Interviewer: The target is an alphaproteobacterial protein containing a molybdenum cofactor biosynthesis protein F N-terminal domain: MSTGTILNIAAAFSFAFMASAAQAAPPEVRGEGARTDISVPTALMDGTKIMYTLVDGQSFEVTFEKGVVNWRGLAGSAKGKSGRNVSYAAHKLDNGLYRVRWNDARMDDDFDFITLLIDLNKQTVFDCSLLNYGDKSPAKPEVRFIPGVIHSVSRS

The starting design is a 68-residue minibinder: MTLDEAIDKLIKELEALKKSKTTTEDVNEALEEFSDHIAALPDGPSGMSPEQREKLEALQEHLKKLRQ

Here is the predicted structure of the unmutated complex.
Amino acid sequence: MSTGTILNIAAAFSFAFMASAAQAAPPEVRGEGARTDISVPTALMDGTKIMYTLVDGQSFEVTFEKGVVNWRGLAGSAKGKSGRNVSYAAHKLDNGLYRVRWNDARMDDDFDFITLLIDLNKQTVFDCSLLNYGDKSPAKPEVRFIPGVIHSVSRS
Amino acid sequence: MTLDEAIDKLIKELEALKKSKTTTEDVNEALEEFSDHIAALPDGPSGMSPEQREKLEALQEHLKKLRQ
């Protein structure tokens, strides 16, 4: 059983071995329930809406639905920006702790990699995103590795 | 590995990915691997020290230099 990897399952287990074989798509090829505190693909964020503010003043409303996310920037440099029906993936890392991710593509080679760690118990978020990474992005690449506070959570 | 080592690894991975032909899956995996280290902190995402936050801020400067 394996494990194939075993506890490794945390970061090290996303190691290249699995990546080289199965990652052609941003699927959740990990998470094999053989282990314990390993992240597991989940639909539990479907139906959830969160509103949060990052410490740099950017604020967002993000709604997860069946397999997709809709988001709007409410304040800060994000104000006025949005995305609709973007495919997303989520993993459960612990009770109330989720990782969600999606790629916002504006055009070929102009996209952002969005990754959020969402702690519903502490009502915090940590953004681990890479913006403007595409070769044709008109803006320079930027990392957004910053925490934030969730102001509201609702479910439908 | 320590969070400091994970930050160094992420910087090197993103630099290498930018210099080669890569897929969105490769970048997503690098970010997922890094996020696992953040999630493993004793207080979760909010447990990062000021020094570790400063090191992550330096990552922005590295990325800006790659796209001058």

Where do they meet?

Designer: The binder's three helices, chiefly the second, lie against target strands bearing hydrophobic F111, F113, L117, F126, L130, V143 and F145, and positively charged R99 and R101. Target loops add Y133 and P141. Every structure and binding effect here comes from computer models, not measurement.

Interviewer: How would the binder swaps F34→E/I38→F change the interaction?

Designer: They would weaken it greatly, by prediction, so the start remains the running best. In helix 2, F34 rests on the target's F145, and I38 on L117 and F126. The mutant has no reliable pose; charge and extra bulk are both plausible culprits.

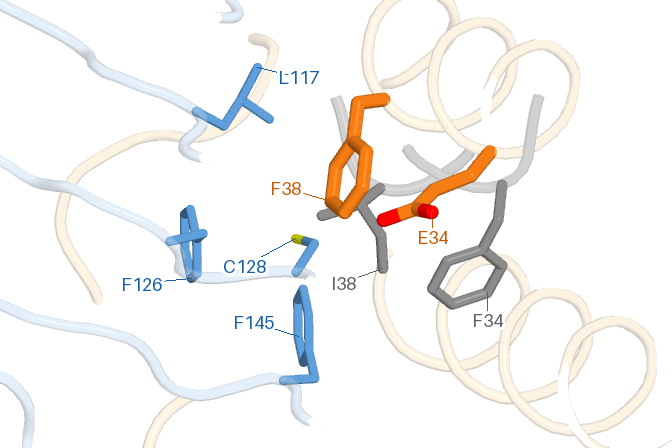
F34→E/I38→F near target L117, F126, C128 and F145, with old side chains gray, new ones orange and target residues blue. Only one of the repeated predictions is pictured each time, with dashes for its possible hydrogen bonds; only those that persist from model to model count as bonds in the text.

Interviewer: Which way does affinity move with S35→V?

Designer: Upward, in the model, giving a new running best. This helix 2 serine hydrogen-bonds to the target's R99 and touches L117. Valine gives up the bond but, in a shifted pose, nestles against R99, L117 and C128, suggesting a spot that prefers nonpolar packing.

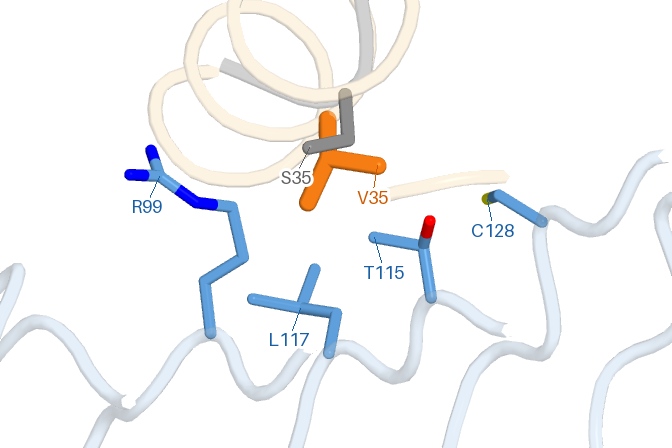
S35→V near target R99, T115, L117 and C128, with the old binder overlaid on the new pose.

Interviewer: True or false: L31→R/S46→L would impair recognition.

Designer: True, predicted recognition suffers badly, and we keep neither. Helix 2's L31 leans on the target's F113. Arginine hydrogen-bonds to T115 and the C128 backbone, but probably pays for burying charge beside L130. Loop position 46 makes no lasting contact either way, though its effect can't be separated.

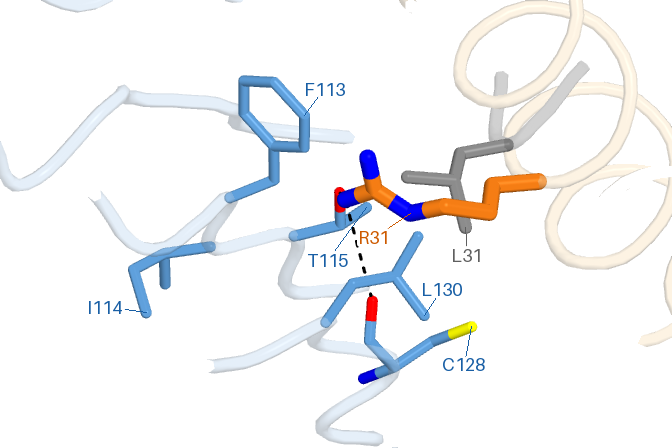
L31→R near target F113, I114, T115, C128 and L130.

Interviewer: What consequence does E32→K have?

Designer: Predicted binding becomes weaker, so E32 stays. From helix 2 it forms salt bridges with the target's R99 and R101. Lysine merely touches R99, and its positive charge is presumably repelled.

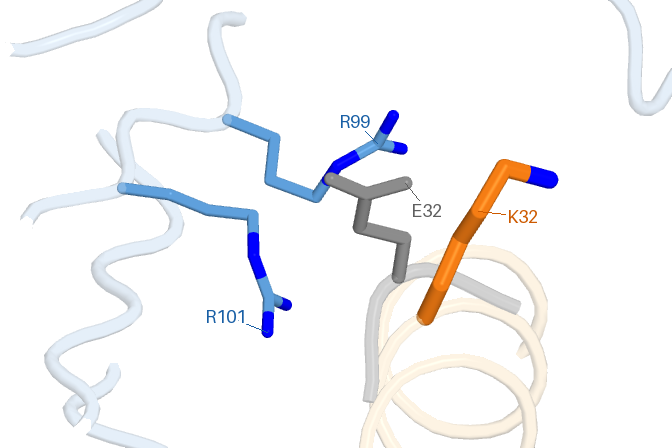
E32→K near target R99 and R101.

Interviewer: Does L17→F/T24→I raise binding?

Designer: It does, by prediction, and this becomes the running best. In helix 1, L17 touches the target's Y133, while phenylalanine reaches F113 too. In helix 2, isoleucine keeps threonine's contacts with F111 and F113 but leaves Y133. Greasier side chains plausibly suit this aromatic patch, though neither swap earns the credit alone.

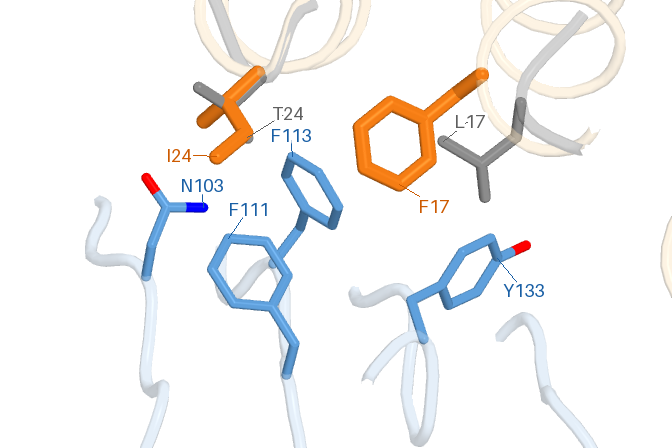
L17→F/T24→I near target N103, F111, F113 and Y133, with the old binder overlaid on the new pose.

Interviewer: How would L31→M/L63→I change the interaction?

Designer: The model says they would strengthen it, so both join the running best. L31 meets the target's F113 and L130; flexible methionine settles among T115, C128, L130 and F145. In helix 3, L63 only grazes Y133, P141 and V143, whereas isoleucine sits firmly against them and E142. Either may improve the fit.

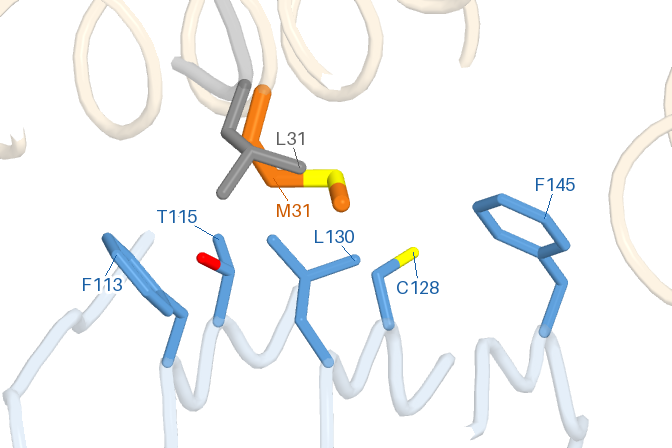
L31→M near target F113, T115, C128, L130 and F145.

Interviewer: Which direction does affinity take with Q60→E?

Designer: Predicted affinity stays about where it is, and so does the running best. Both side chains lie against the target's V143 and F145 from helix 3, so their similar shape may matter more than charge.

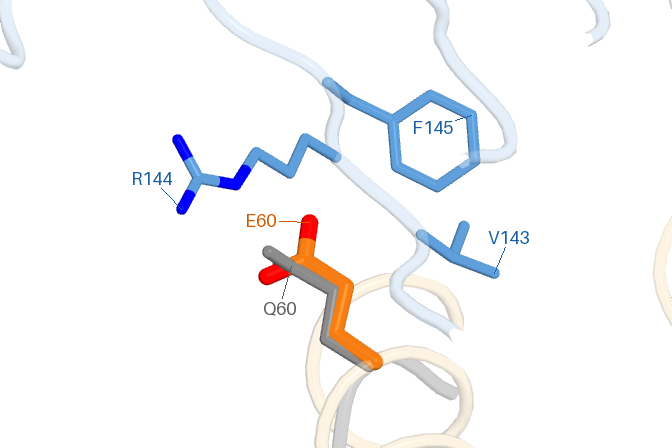
Q60→E near target V143, R144 and F145.

Interviewer: K64→R would impair recognition: true or false?

Designer: False; modelled recognition holds steady, and K64 stays. This helix 3 lysine just brushes the target's K140 and P141. Arginine keeps the charge and adds a backbone-mediated hydrogen bond with K140, apparently worth little here.

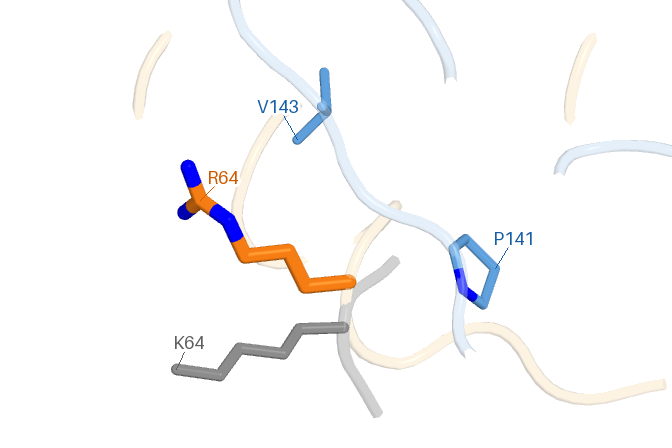
K64→R near target P141 and V143.

Interviewer: What does I38→V/Q60→E do to binding?

Designer: Essentially nothing, by prediction, so neither is kept. The smaller valine preserves isoleucine's contact with the target's F126. Glutamate retains glutamine's packing and adds a hydrogen bond to the F145 backbone, without evident benefit.

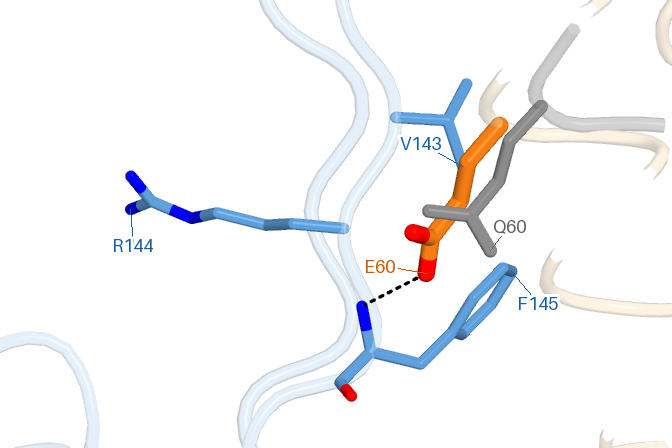
Q60→E near target V143, R144 and F145.

Interviewer: Say whether M31→W raises binding.

Designer: It doesn't; it lowers predicted binding sharply, and M31 stays. Tryptophan hydrogen-bonds to the target's T115 and C128 backbone and extends methionine's reach to S129 and V143. But binder L10, L14 and F17 lose their respective contacts with F145, L130 and F113. The large ring seems to crowd out helix 1.

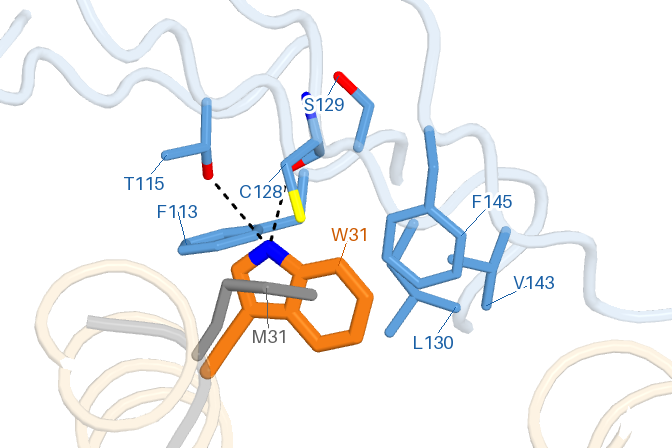
M31→W near target F113, T115, C128, S129, L130, V143 and F145.

Interviewer: How would V35→I/L56→E affect the interaction?

Designer: They would weaken it substantially in the model, so both are dropped. Isoleucine adds the target's F126 to valine's contacts, while helix 3's glutamate puts a charge where leucine meets F145. The pose moves, and binder L10 and M31 lose F145. Crowding, misplaced charge or both could be responsible.

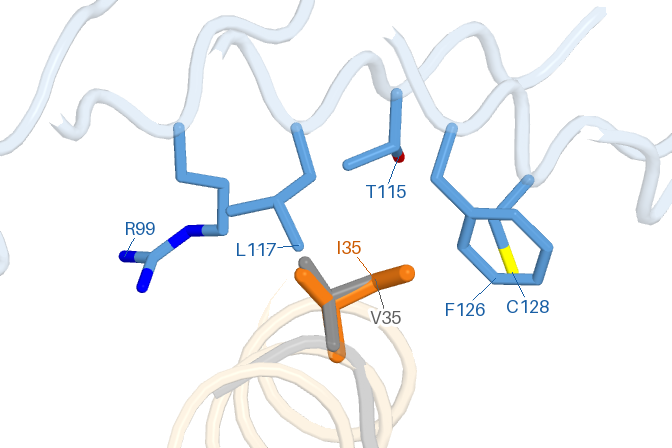
V35→I near target R99, T115, L117, F126 and C128.

Interviewer: Where does affinity go with N28→Q?

Designer: Nowhere much, by prediction, so N28 stays. From helix 2 it touches the target's R101 and F113 and hydrogen-bonds to N103. The longer glutamine keeps R101 and bonds to T115 instead. Gains and losses elsewhere seem to cancel as the binder shifts.

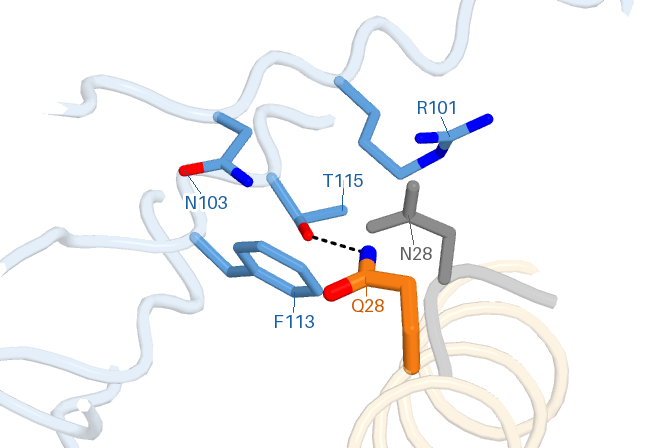
N28→Q near target R101, N103, F113 and T115.

Interviewer: Is it true or false that F34→M would impair recognition?

Designer: True, modelled recognition is impaired, and we keep F34. Its ring spans the target's F126 and F145. Methionine touches C128 and F145 instead, and binder L10 and M31 slip off F145. The rigid ring may brace the surrounding packing.

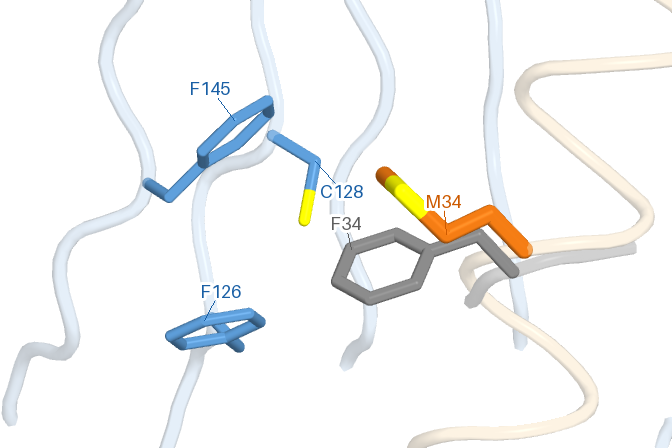
F34→M near target F126, C128 and F145.

Interviewer: What follows for binding from L14→A?

Designer: Predicted binding becomes stronger, making this the running best. Helix 1's leucine presses on the target's L130, Y133 and V143; alanine has just a backbone-mediated hydrogen bond with Y133. The contacts don't explain the gain, though less bulk might let the binder settle more comfortably.

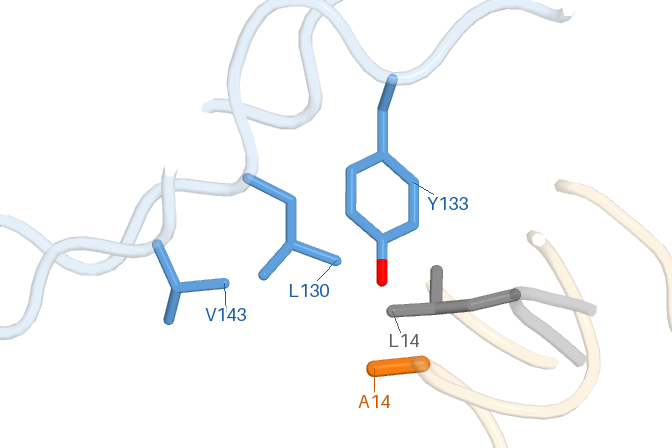
L14→A near target L130, Y133 and V143.

Interviewer: Does L10→N/F17→L raise binding?

Designer: No, it lowers predicted binding steeply, and both are discarded. L10 rests on the target's F145, and F17 on F113 and Y133; neither replacement holds a contact. The binder moves, and its A14 and K18 also release Y133. Together, the original residues appear to anchor helix 1.

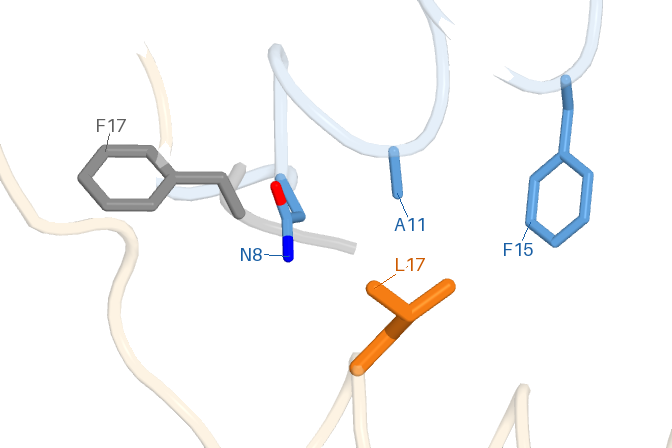
F17→L near target N8, A11 and F15, with the old binder overlaid on the new pose.

Interviewer: How would E32→D change the interaction?

Designer: It likely wouldn't, according to the model, so E32 remains. Aspartate is shorter but preserves the salt bridges to the target's R99 and R101. Considering the lysine mutant, charge seems more important than length.

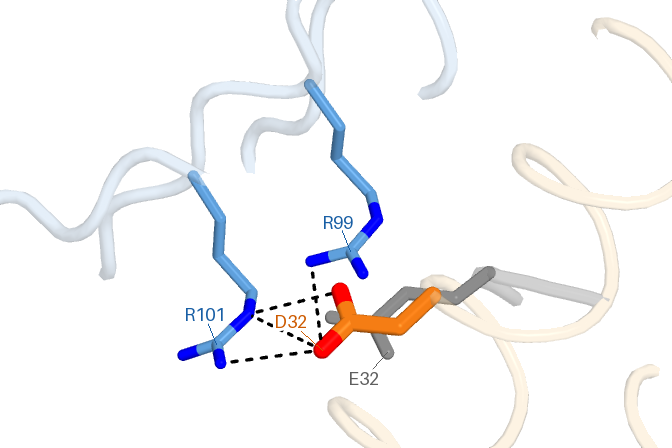
E32→D near target R99 and R101.

Interviewer: Which way does I63→L move affinity?

Designer: Downward, by prediction, so isoleucine stays. Leucine keeps the target's Y133 and P141 but loses V143, and binder Q60 loses its hydrogen bond to that residue's backbone. Branching nearer the helix apparently fits better, suggesting that isoleucine contributed to the earlier paired gain.

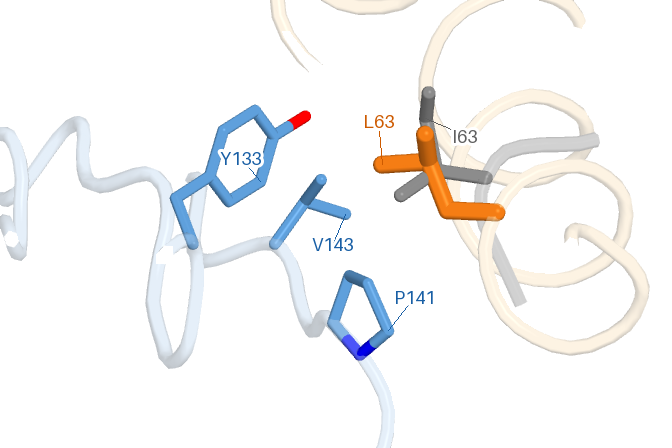
I63→L near target Y133, P141 and V143.

Interviewer: True or false: A14→L/V27→Y would impair recognition.

Designer: True in the model, and the running best stands. Leucine trades alanine's bond with the target's Y133 for packing on L130 and V143. In helix 2, tyrosine adds L130 to valine's F113 contact. Meanwhile binder K18 loses Y133 and I24 loses F111. Crowding is plausible, but restoring leucine might explain the decline by itself.

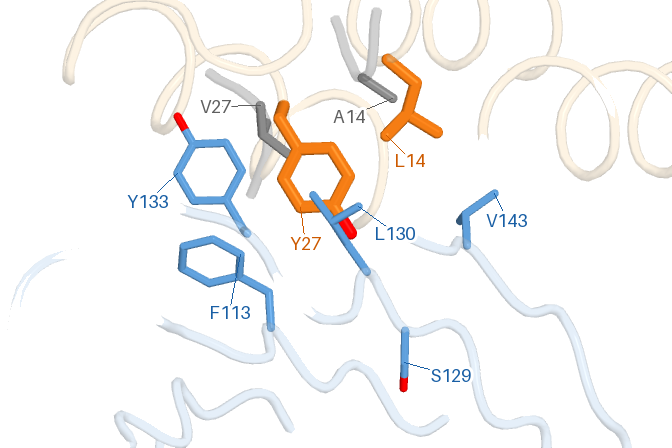
A14→L/V27→Y near target F113, S129, L130, Y133 and V143.

Interviewer: What consequence does M31→F/H37→Q have?

Designer: Predicted binding becomes much weaker, so neither is kept. Phenylalanine retains methionine's contacts with the target's C128 and L130 and gains V143, but loses T115 and F145; binder F17 and V27 come off F113. Helix 2's position 37 has no persistent contact before or after. I suspect the ring, given tryptophan's result, but it isn't isolated.

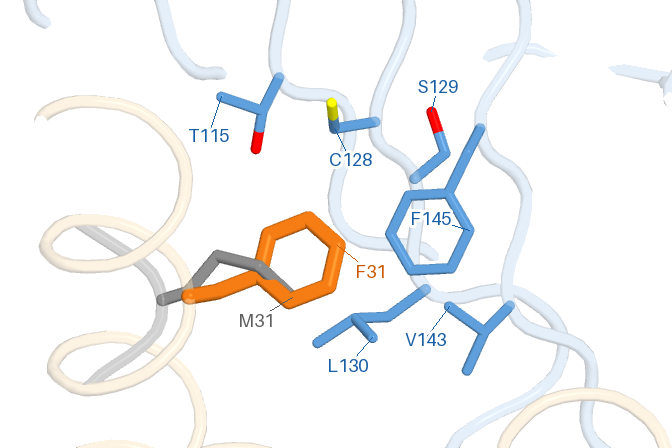
M31→F near target T115, C128, S129, L130, V143 and F145.

Interviewer: Which design is best overall?

Designer: The one carrying L14→A/L17→F/T24→I/L31→M/S35→V/L63→I. It is predicted to bind far better than the start, with a confidently modelled interface: MTLDEAIDKLIKEAEAFKKSKTTIEDVNEAMEEFVDHIAALPDGPSGMSPEQREKLEALQEHIKKLRQ

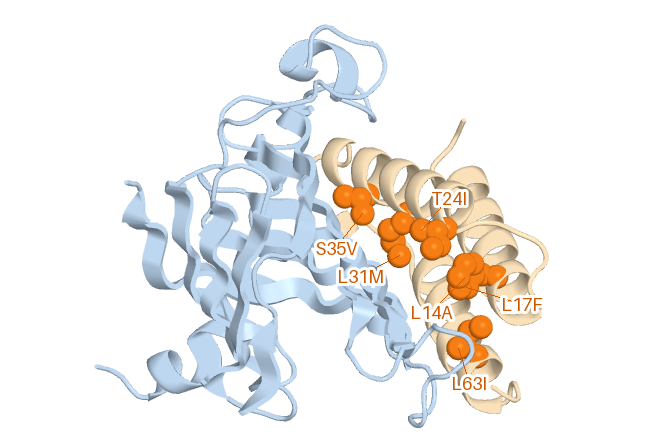
The final complex, with the target pale blue, the binder pale orange and side chains differing from the start as orange spheres.

Interviewer: So what does this target want from a binder?

Designer: The predictions favor a closely fitted hydrophobic face with acid beside it. Helix 2 carries the center: flexible methionine at 31 among the target's T115, C128, L130 and F145, phenylalanine at 34 against F126 and F145, and small, nonpolar valine at 35 by L117. Position 32 wants either acidic residue, facing R99 and R101.

Around that center, they favor small alanine at binder position 14, isoleucine at 63 against the target's V143, and the pairing of F17 and I24 on the aromatic patch. Leucines at 10 and 56 cover F145, although those were only changed alongside other swaps. Positions 28, 60 and 64 tolerate similar polar side chains.

The predictions argue against positive charge at 32 and large rings at 31, and, less certainly, against charges in the hydrophobic center. Extra contacts at one residue seem a poor bargain when they dislodge its neighbors.